A minibinder against general stress protein 69

Our target is general stress protein 69, a bacterial protein, and we may be looking at just one domain of it. Here is its sequence: MVGAMADLVKEGKVRYLGLSEASAASIRKAYAVHPIAALQSEFSLLTRDVETEILPVCRELGISLVPFSPLSRGLITNTIKIDELRSNDFRKTLPRFSDDHKDNNQHMAEAFAALALQKNCTAAQLALAWVLAQGDDIIPIPGTKRPKYLRENAASVDIILSPADRHDIQDVIAKYPDTGMRYASGALKLVNN

The site centres on a helix at the beginning of the chain, a short loop carrying positive charges, and a beta strand whose backbone is available for pairing. We approach it with a 63-residue minibinder, starting from this sequence: SREERFYEILREADRFIDRLRRKYGSNIEFMLFLGQDEDGNYIIEVQWYLKSNPSAPPPQPFN

Predicted starting complex, target first:
């Protein structure tokens, strides 16, 4: 698969190759066939799975991380009331939006939005700024389809987080540890295998 | 098969790249991303940017 895509690079049609949601083993296997410029993976204040194996491999190989769902599917933005989601919203099947975790996560979102207000930005901007601050190898996605998020994403690049700001952000999240897994336990195990 | 579907999608991506390159010439650059959905089916994502766009990501070097 990667070899066929690499042919387009050799022809001058494509500049770079990337992977999406690849394991550390898959990243190494693909890199042996052709250099990989970027990995798209979920990375957010609430989803930090990549930090243990995937991000170290990316750093070893010079692969940039392109985070998706840096806003935890809207959970951290304080723009969603979980009880007001439509019954068929797929997020209601996820642990973080479940009755077991919704009060913890709603209170977390409110506290995070209050912190963002103190810093003269939106919760979305603060969450994205934190993700981008995790390294120069963390690259924002330039092409969101929604004009509002395009302006918010651009403003996030200009937000500079001091060490104290990073501490404040992590303190808020740490006060609400009962966030739940991004997927049901069985589903997450299948993704990682 | 998943492999046959992968090559069909890759050919569609190739045609799409050719169409955009005819429009934008050397000002456009492309990236291809390979992924899989939850059922193991391959996904190809085509990303592009214009070199003249000041918000475009920097080029990635080969290592």
């Amino acid at each position: 698969m990667v070899g066929a895509m690499a042919d387009l690079v050799k022809e001058g049609k494509v500049r770079y190759l990337g992977l999406s949601e690849a394991s550390a083993a898959s990243i190494r296997k693909a890199y042996a066939v052709h250099p990989i410029a970027a990995l798209q993976s979920e990375f957010s204040l609430l989803t930090r799975d990549v930090e243990t194996e995937i991000l170290p491999v990316c750093r070893e190989l010079g692969i940039s991380l392109v985070p998706f769902s840096p806003l935890s599917r809207g959970l951290i933005t304080n723009t969603i009331k979980i009880d007001e989601l439509r019954s068929n919203d797929f997020r209601k099947t996820l642990p973080r939006f479940s009755d077991d975790h919704k009060d913890n996560n709603q209170h977390m979102a409110e506290a995070f939005a209050a912190l963002a207000l103190q810093k003269n930005c939106t919760a979305a901007q603060l969450a994205l700024a934190w993700v981008l601050a995790q390294g120069d190898d963390i690259i924002p996605i330039p092409g969101t389809k929604r004009p509002k998020y395009l302006r918010e994403n651009a403003a996030s690049v200009d937000i500079i987080l001091s060490p104290a700001d990073r501490h404040d952000i992590q303190d808020v999240i740490a006060k609400y540890p009962d966030t739940g897994m991004r997927y049901a336990s069985g589903a997450l195990k299948l993704v990682n295998n | 098969s998943r492999e046959e579907r992968f090559y069909e999608i890759l050919r569609e991506a190739d045609r799409f790249i050719d169409r955009l390159r005819r429009k934008y010439g050397s000002n456009i650059e492309f990236m291809l991303f390979l992924g899989q959905d939850e059922d193991g089916n391959y996904i190809i994502e085509v990303q592009w940017y214009l070199k003249s766009n000041p918000s475009a990501p920097p080029p990635q070097p080969f290592n």

Every structure and every effect on binding here is a computed estimate, plausible but not measured.

In the starting complex, the binder's first strand runs alongside the target's, with binder Phe30, Leu32 and Leu34 making backbone hydrogen bonds to target Arg15, Tyr16, Gly18 and Ser20. The binder's helix rests against target Met1, Ala4 and Met5, and its Asp14 and Asp18 form salt bridges with target Lys13. Each variant is built on the best design so far, the incumbent, and compared with it.

We begin with Q60K, in the binder's third strand, which is predicted to bind about as tightly as the incumbent. Gln60 lies against target Tyr16, whereas the lysine only grazes target Ser64. The binder also shifts, bringing its Pro57 onto target Pro142, so one contact may make up for another. We keep the starting design.

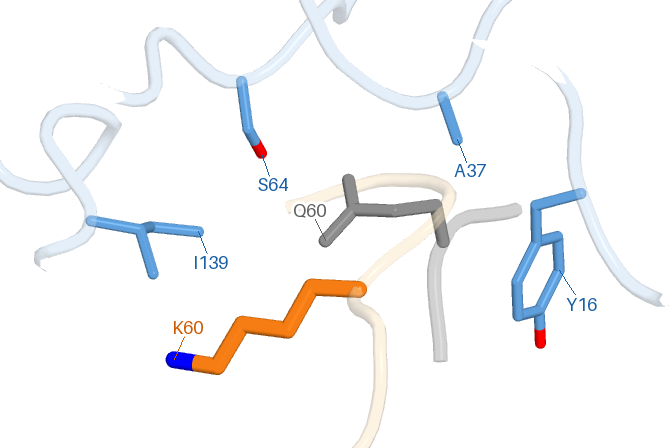
Binder mutation Q60K is shown near target Tyr16 and Ser64, with the old side chain in gray, the new one in orange and target residues in blue. In every panel, a dashed line is a polar contact in that particular model; the description keeps to bonds found in a majority of the models.

The L32S variant is expected to bind the target far worse. Leu32 sits in the middle of the binder's pairing strand, its side chain against target Met5 and Val14. With serine, no reliable bound arrangement emerges. Serine could make the same backbone hydrogen bonds, so the likely trouble is a small polar group where the target offers a hydrophobic surface.

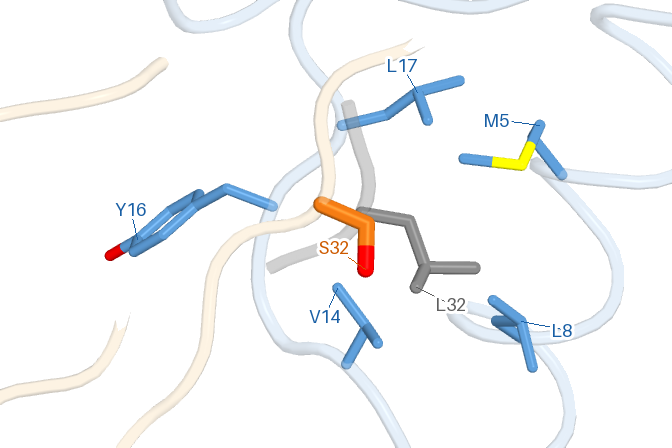
Binder mutation L32S is shown with target Met5, Leu8, Val14 and Tyr16.

If the binder undergoes L32P, L34F and Y42F, its complex is predicted to form far less readily. In the incumbent, both leucines touch target Met5, and the binder's Tyr42 touches target Met1. The variant cannot be placed with confidence. Proline lacks the amide hydrogen needed for strand pairing, which makes it a suspect, but we cannot separate the three mutations.

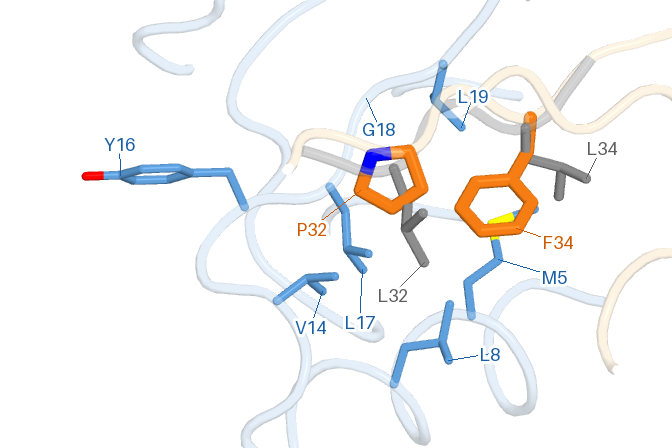
Binder mutations L32P and L34F are shown with target Met5, Val14, Tyr16 and Gly18.

By prediction, the combination of F33W, E45R and P59S likely enhances binding. On the pairing strand, Phe33 covers target Gly18, Leu19, Ala38 and Gln40, and the larger tryptophan also reaches target Leu39 and Val66. On the binder's second strand, Glu45 has a hydrogen bond to target Gln40, while the arginine finds no steady partner here. Neither residue at binder position 59 holds a contact. The binder shifts, and its Glu3 leaves target Met1. The broader ring is an appealing explanation, but the gain belongs to the set, and all three mutations enter the incumbent.

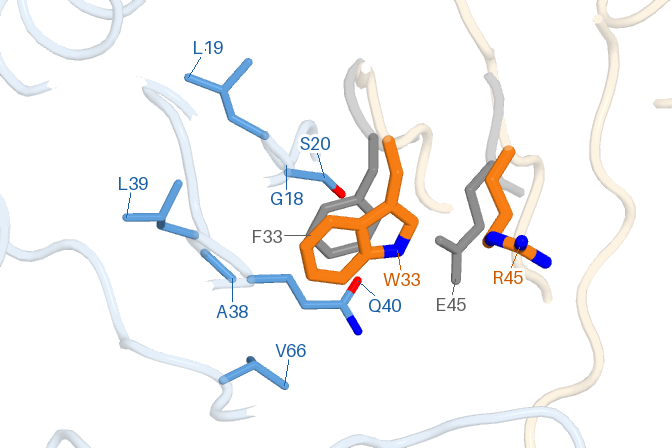
Binder mutations F33W and E45R are shown with target Leu19, Ala38, Leu39, Gln40 and Val66.

Relative to this incumbent, Y7F, F30M and Q47Y together make the modelled interaction weaker. On the binder's helix, Tyr7 brushes target Met1 and Ala4, and phenylalanine brushes only Ala4. Methionine at binder position 30 keeps the backbone bond to target Arg15 but loses the ring's contact with target Val14. The new Tyr47 reaches target Ile141, and binder Ile17 settles against target Lys13 and Val14. Perhaps the lost aromatic packing outweighs those additions, though no mutation is isolated.

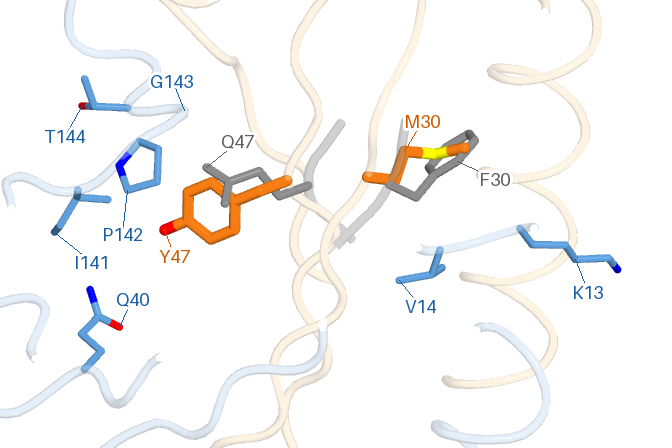
Binder mutations F30M and Q47Y are shown with target Lys13, Val14 and Ile141.

Now take E38W, in a binder loop: predicted binding goes up. The glutamate hardly reaches target Leu190, whereas tryptophan lies against target Tyr183, Ala187 and Leu190. A large ring suits this mostly nonpolar patch and presumably adds buried surface beyond the paired strands. Trp38 is carried forward.

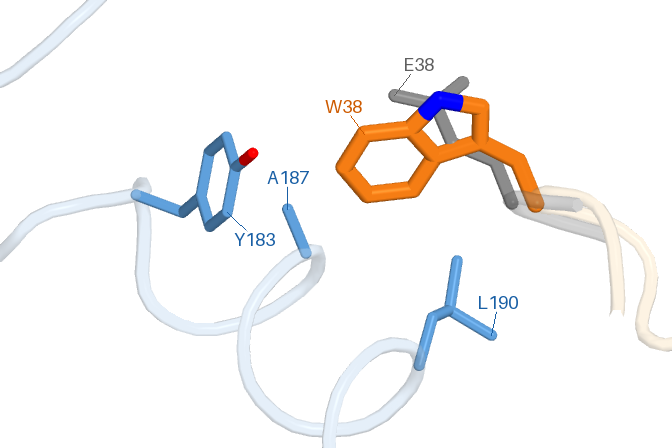
Binder mutation E38W is shown with target Tyr183, Ala187 and Leu190.

As for F6L, in the binder's helix, it is predicted to loosen binding. Phe6 spans target Met1 and Met5, but leucine holds only Met1. Binder Leu10 picks up a contact with target Met5, apparently without replacing what the ring provides.

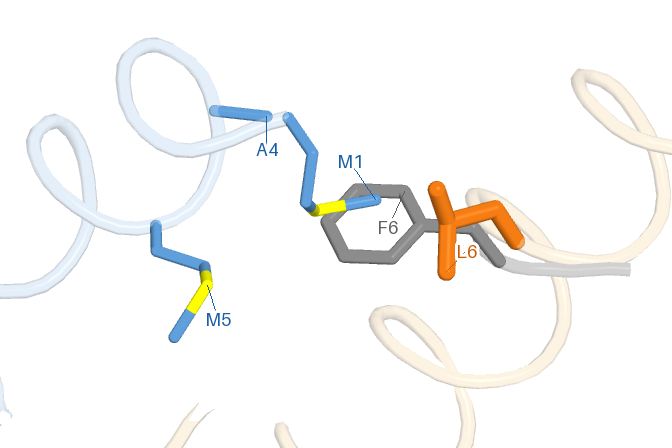
Binder mutation F6L is shown with target Met1, Ala4 and Met5.

The variant with I17E, R21K and L34S is expected to bind far worse. In the incumbent's helix, Ile17 grazes target Lys13 and Val14, and Arg21 donates a hydrogen bond to the backbone of that lysine. Binder Leu34 rests on target Met5 and Leu19. The variant has no trustworthy placement. Making two hydrophobic positions polar could account for this, but the blame cannot be divided.

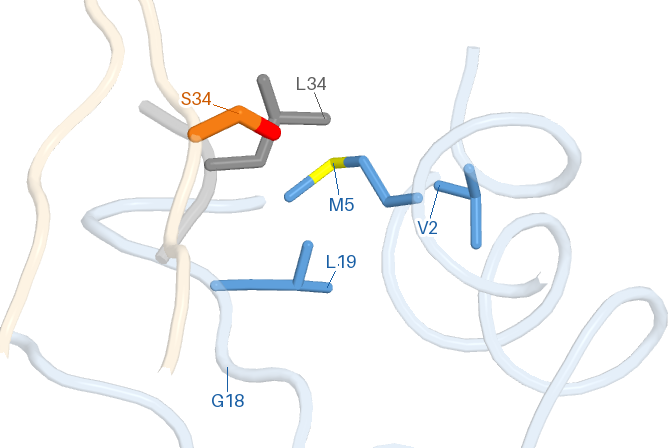
Binder mutation L34S is shown near target Met5 and Leu19, with the variant laid onto the earlier design's pose.

If the binder takes on Q36K, in its first strand, the complex is predicted to form about as readily. The glutamine's hydrogen bond to target Asn193 gives way to simple contact between the lysine and the same residue. That bond seems to be worth little, and the incumbent stays.

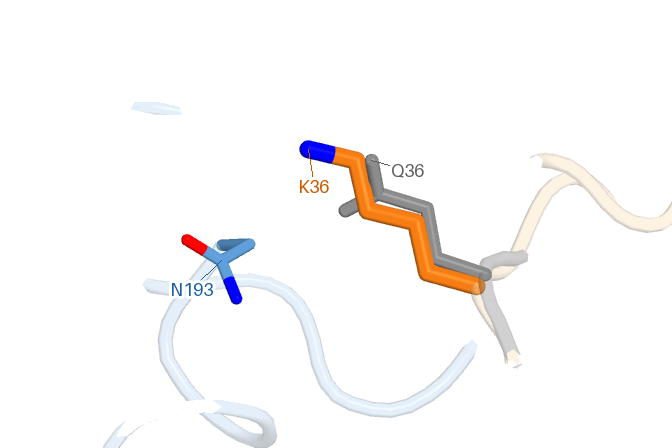
Binder mutation Q36K is shown with target Asn193.

The computed picture for L34I is that it likely diminishes binding, and by a lot. Isoleucine keeps the leucine's contacts with target Met5 and Leu19, along with its backbone bonds to target Gly18 and Ser20. The visible loss is nearby, where binder Leu32 lets go of target Leu17. Branching closer to the backbone may disturb a snug fit, but the contacts do not really explain so large a drop.

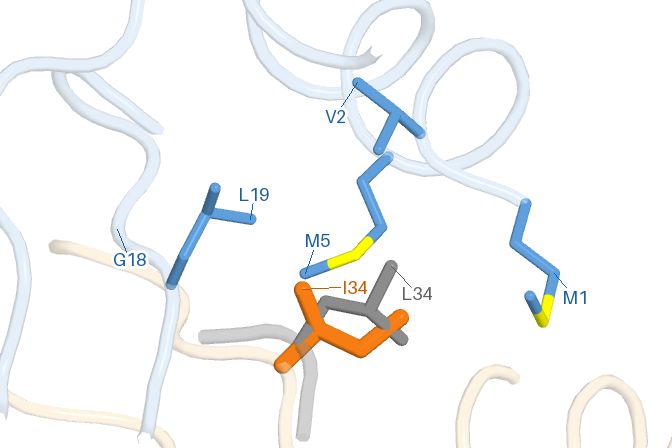
Binder mutation L34I is shown with target Met5, Gly18 and Leu19.

Compared with the incumbent, F6L, L34F and G35Q make the predicted interaction far weaker. Binder Phe6 and Leu34 normally share target Met5, and binder Gly35 just touches target Ser20. There is no dependable complex to inspect afterward. We know F6L is costly alone, and two bulkier residues on the pairing strand may add crowding.

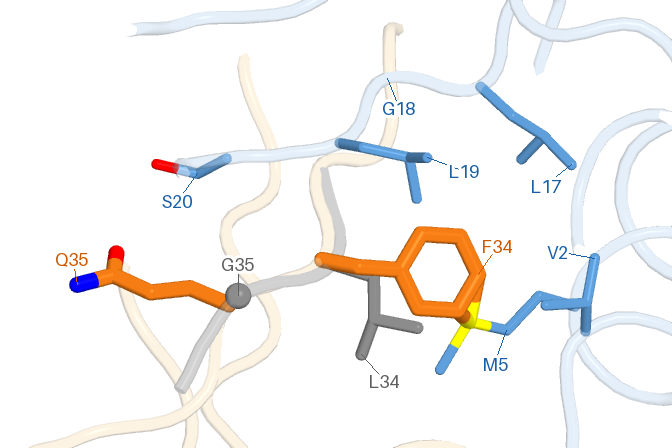
Binder mutations L34F and G35Q are shown with target Met5, Leu19 and Ser20.

Consider F6V, W33L and L34E together: predicted binding goes down sharply. Binder Val6 loses target Met5, and binder Leu33 retains target Gly18 and Gln40 but gives up Leu19, Ala38 and Leu39. Binder Glu34 keeps the backbone bonds, yet leaves target Leu19 and sets a charge beside target Met1 and Met5. New contacts do appear, from binder Leu10 to target Met5 and binder Met31 to target Leu17, plus a backbone bond from binder Phe30 to target Tyr16. Strand pairing seems unable to make up for poorer side-chain packing.

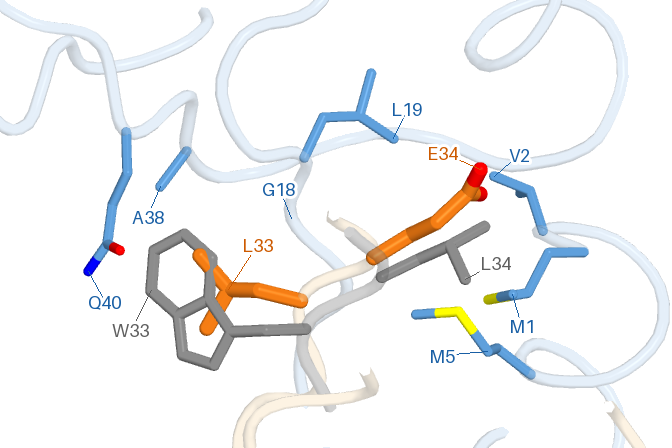
Binder mutations W33L and L34E are shown with target Met1, Met5, Leu19 and Gln40.

With Y42F, on its second strand, the binder is predicted to hold the target much as the incumbent does. Either ring lies against target Met1, which suggests that the hydroxyl contributes little. We keep the tyrosine.

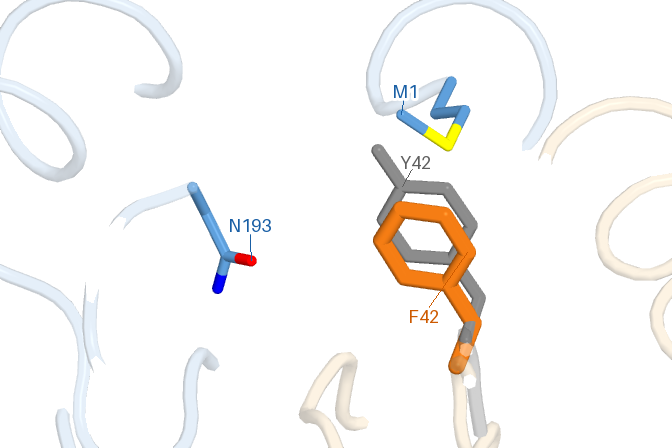
Binder mutation Y42F is shown with target Met1 and Asn193.

The variant with F6V alone is expected to bind far worse. Like leucine, valine keeps target Met1 and loses Met5, but this time binder Leu10 gains no contact to compensate. From phenylalanine to leucine to valine, the smaller side chain does worse, as we would expect if this position has to reach both methionines.

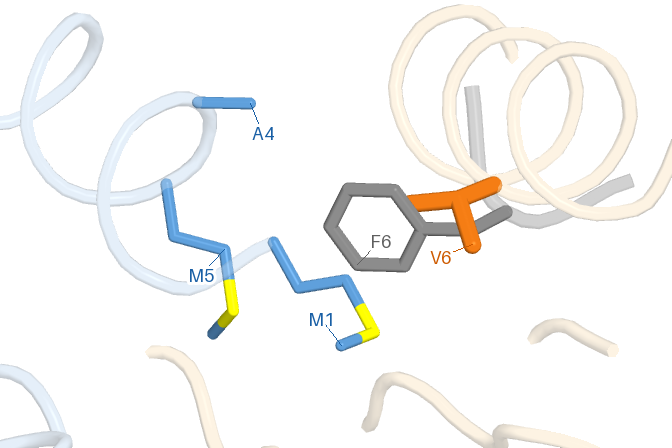
Binder mutation F6V is shown with target Met1, Ala4 and Met5.

If the binder undergoes E29V, early in its pairing strand, the complex is predicted to form more readily. You might expect glutamate to suit target Arg15, but it only skims that residue, while valine sits against it. Valine favors beta strands and may be using the nonpolar part of the arginine. Meanwhile, binder Arg21 trades its hydrogen bond to the backbone of target Lys13 for packing against that residue. Val29 joins the incumbent.

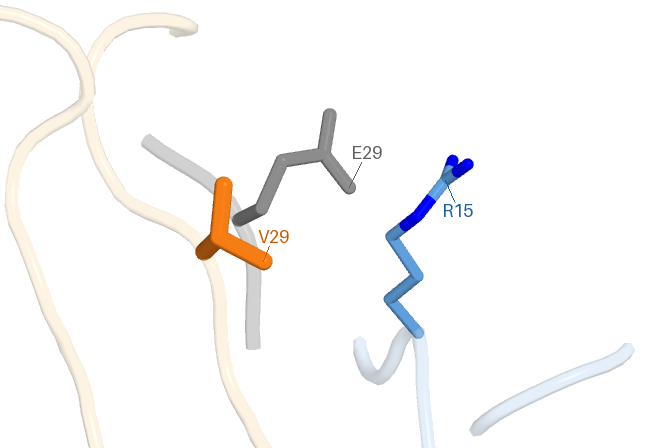
Binder mutation E29V is shown with target Arg15.

Relative to that incumbent, R45E, which restores the starting residue, makes the modelled interaction weaker. By now binder Arg45 has a hydrogen bond to target Gln40, which the glutamate scarcely touches. Either the lost bond or the negative charge could be responsible.

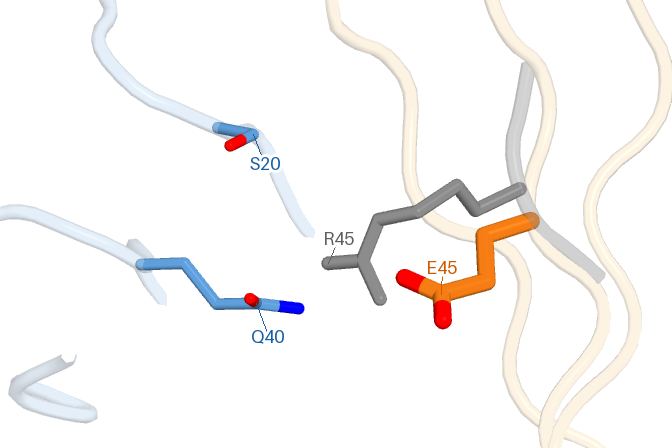
Binder mutation R45E is shown with target Ser20 and Gln40.

At the same position, take R45V: predicted binding stays about where it is. Valine has no lasting target contact, though binder Phe30 gains a backbone bond to target Tyr16. The bond to target Gln40 therefore looks dispensable, and the glutamate's penalty more likely comes from the acidic side chain itself. Arg45 remains.

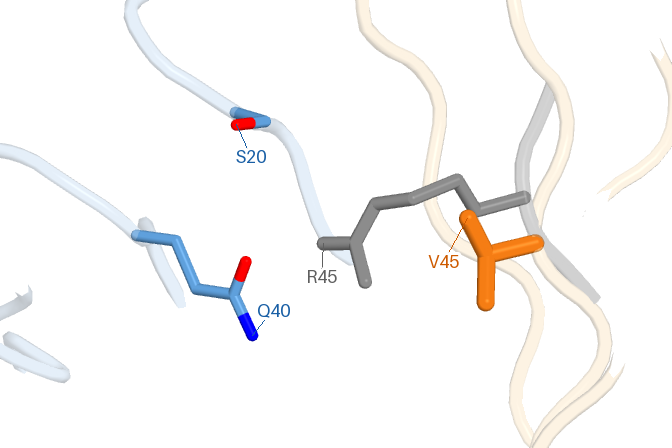
Binder mutation R45V is shown with target Ser20 and Gln40.

The best design thus carries E29V, F33W, E38W, E45R and P59S. It is predicted to bind far better than the start, with a confidently modelled interface. Here is its sequence: SREERFYEILREADRFIDRLRRKYGSNIVFMLWLGQDWDGNYIIRVQWYLKSNPSAPPSQPFN

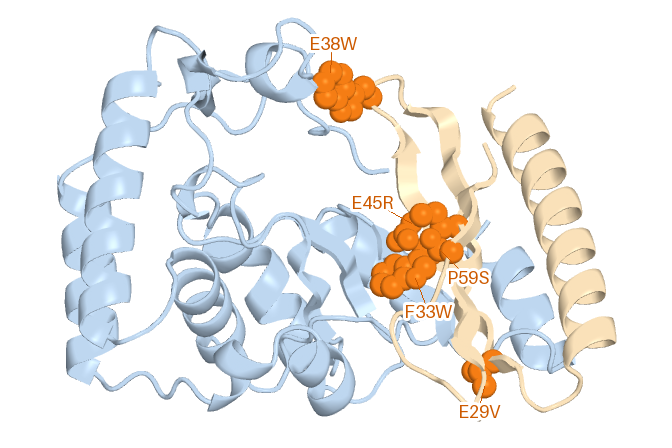
The whole final complex is shown with the target in pale blue, the binder in pale orange and the side chains that differ from the start as orange spheres.

So what does this target want? The predictions favor a binder strand that pairs with the target's backbone from Arg15 to Ser20 and supports that pairing with well-fitted hydrophobic side chains. That means leucine at binder positions 32 and 34, joined around target Met5 by phenylalanine at binder position 6. They also favor valine at binder position 29, against target Arg15, and tryptophan at binder position 38, against target Tyr183 and Ala187. The binder's aromatic Phe30 and Trp33 look useful too, although they change only alongside other mutations. Its salt bridges to target Lys13 are still present in the final design, but their worth is untested.

On the binder, positions 36, 42 and 60 tolerate the substitutions tried, and position 45 accepts arginine or valine. The predictions argue against glutamate at 45, a smaller side chain at 6, a small polar one at 32, and replacing Leu34, even with something as similar as isoleucine.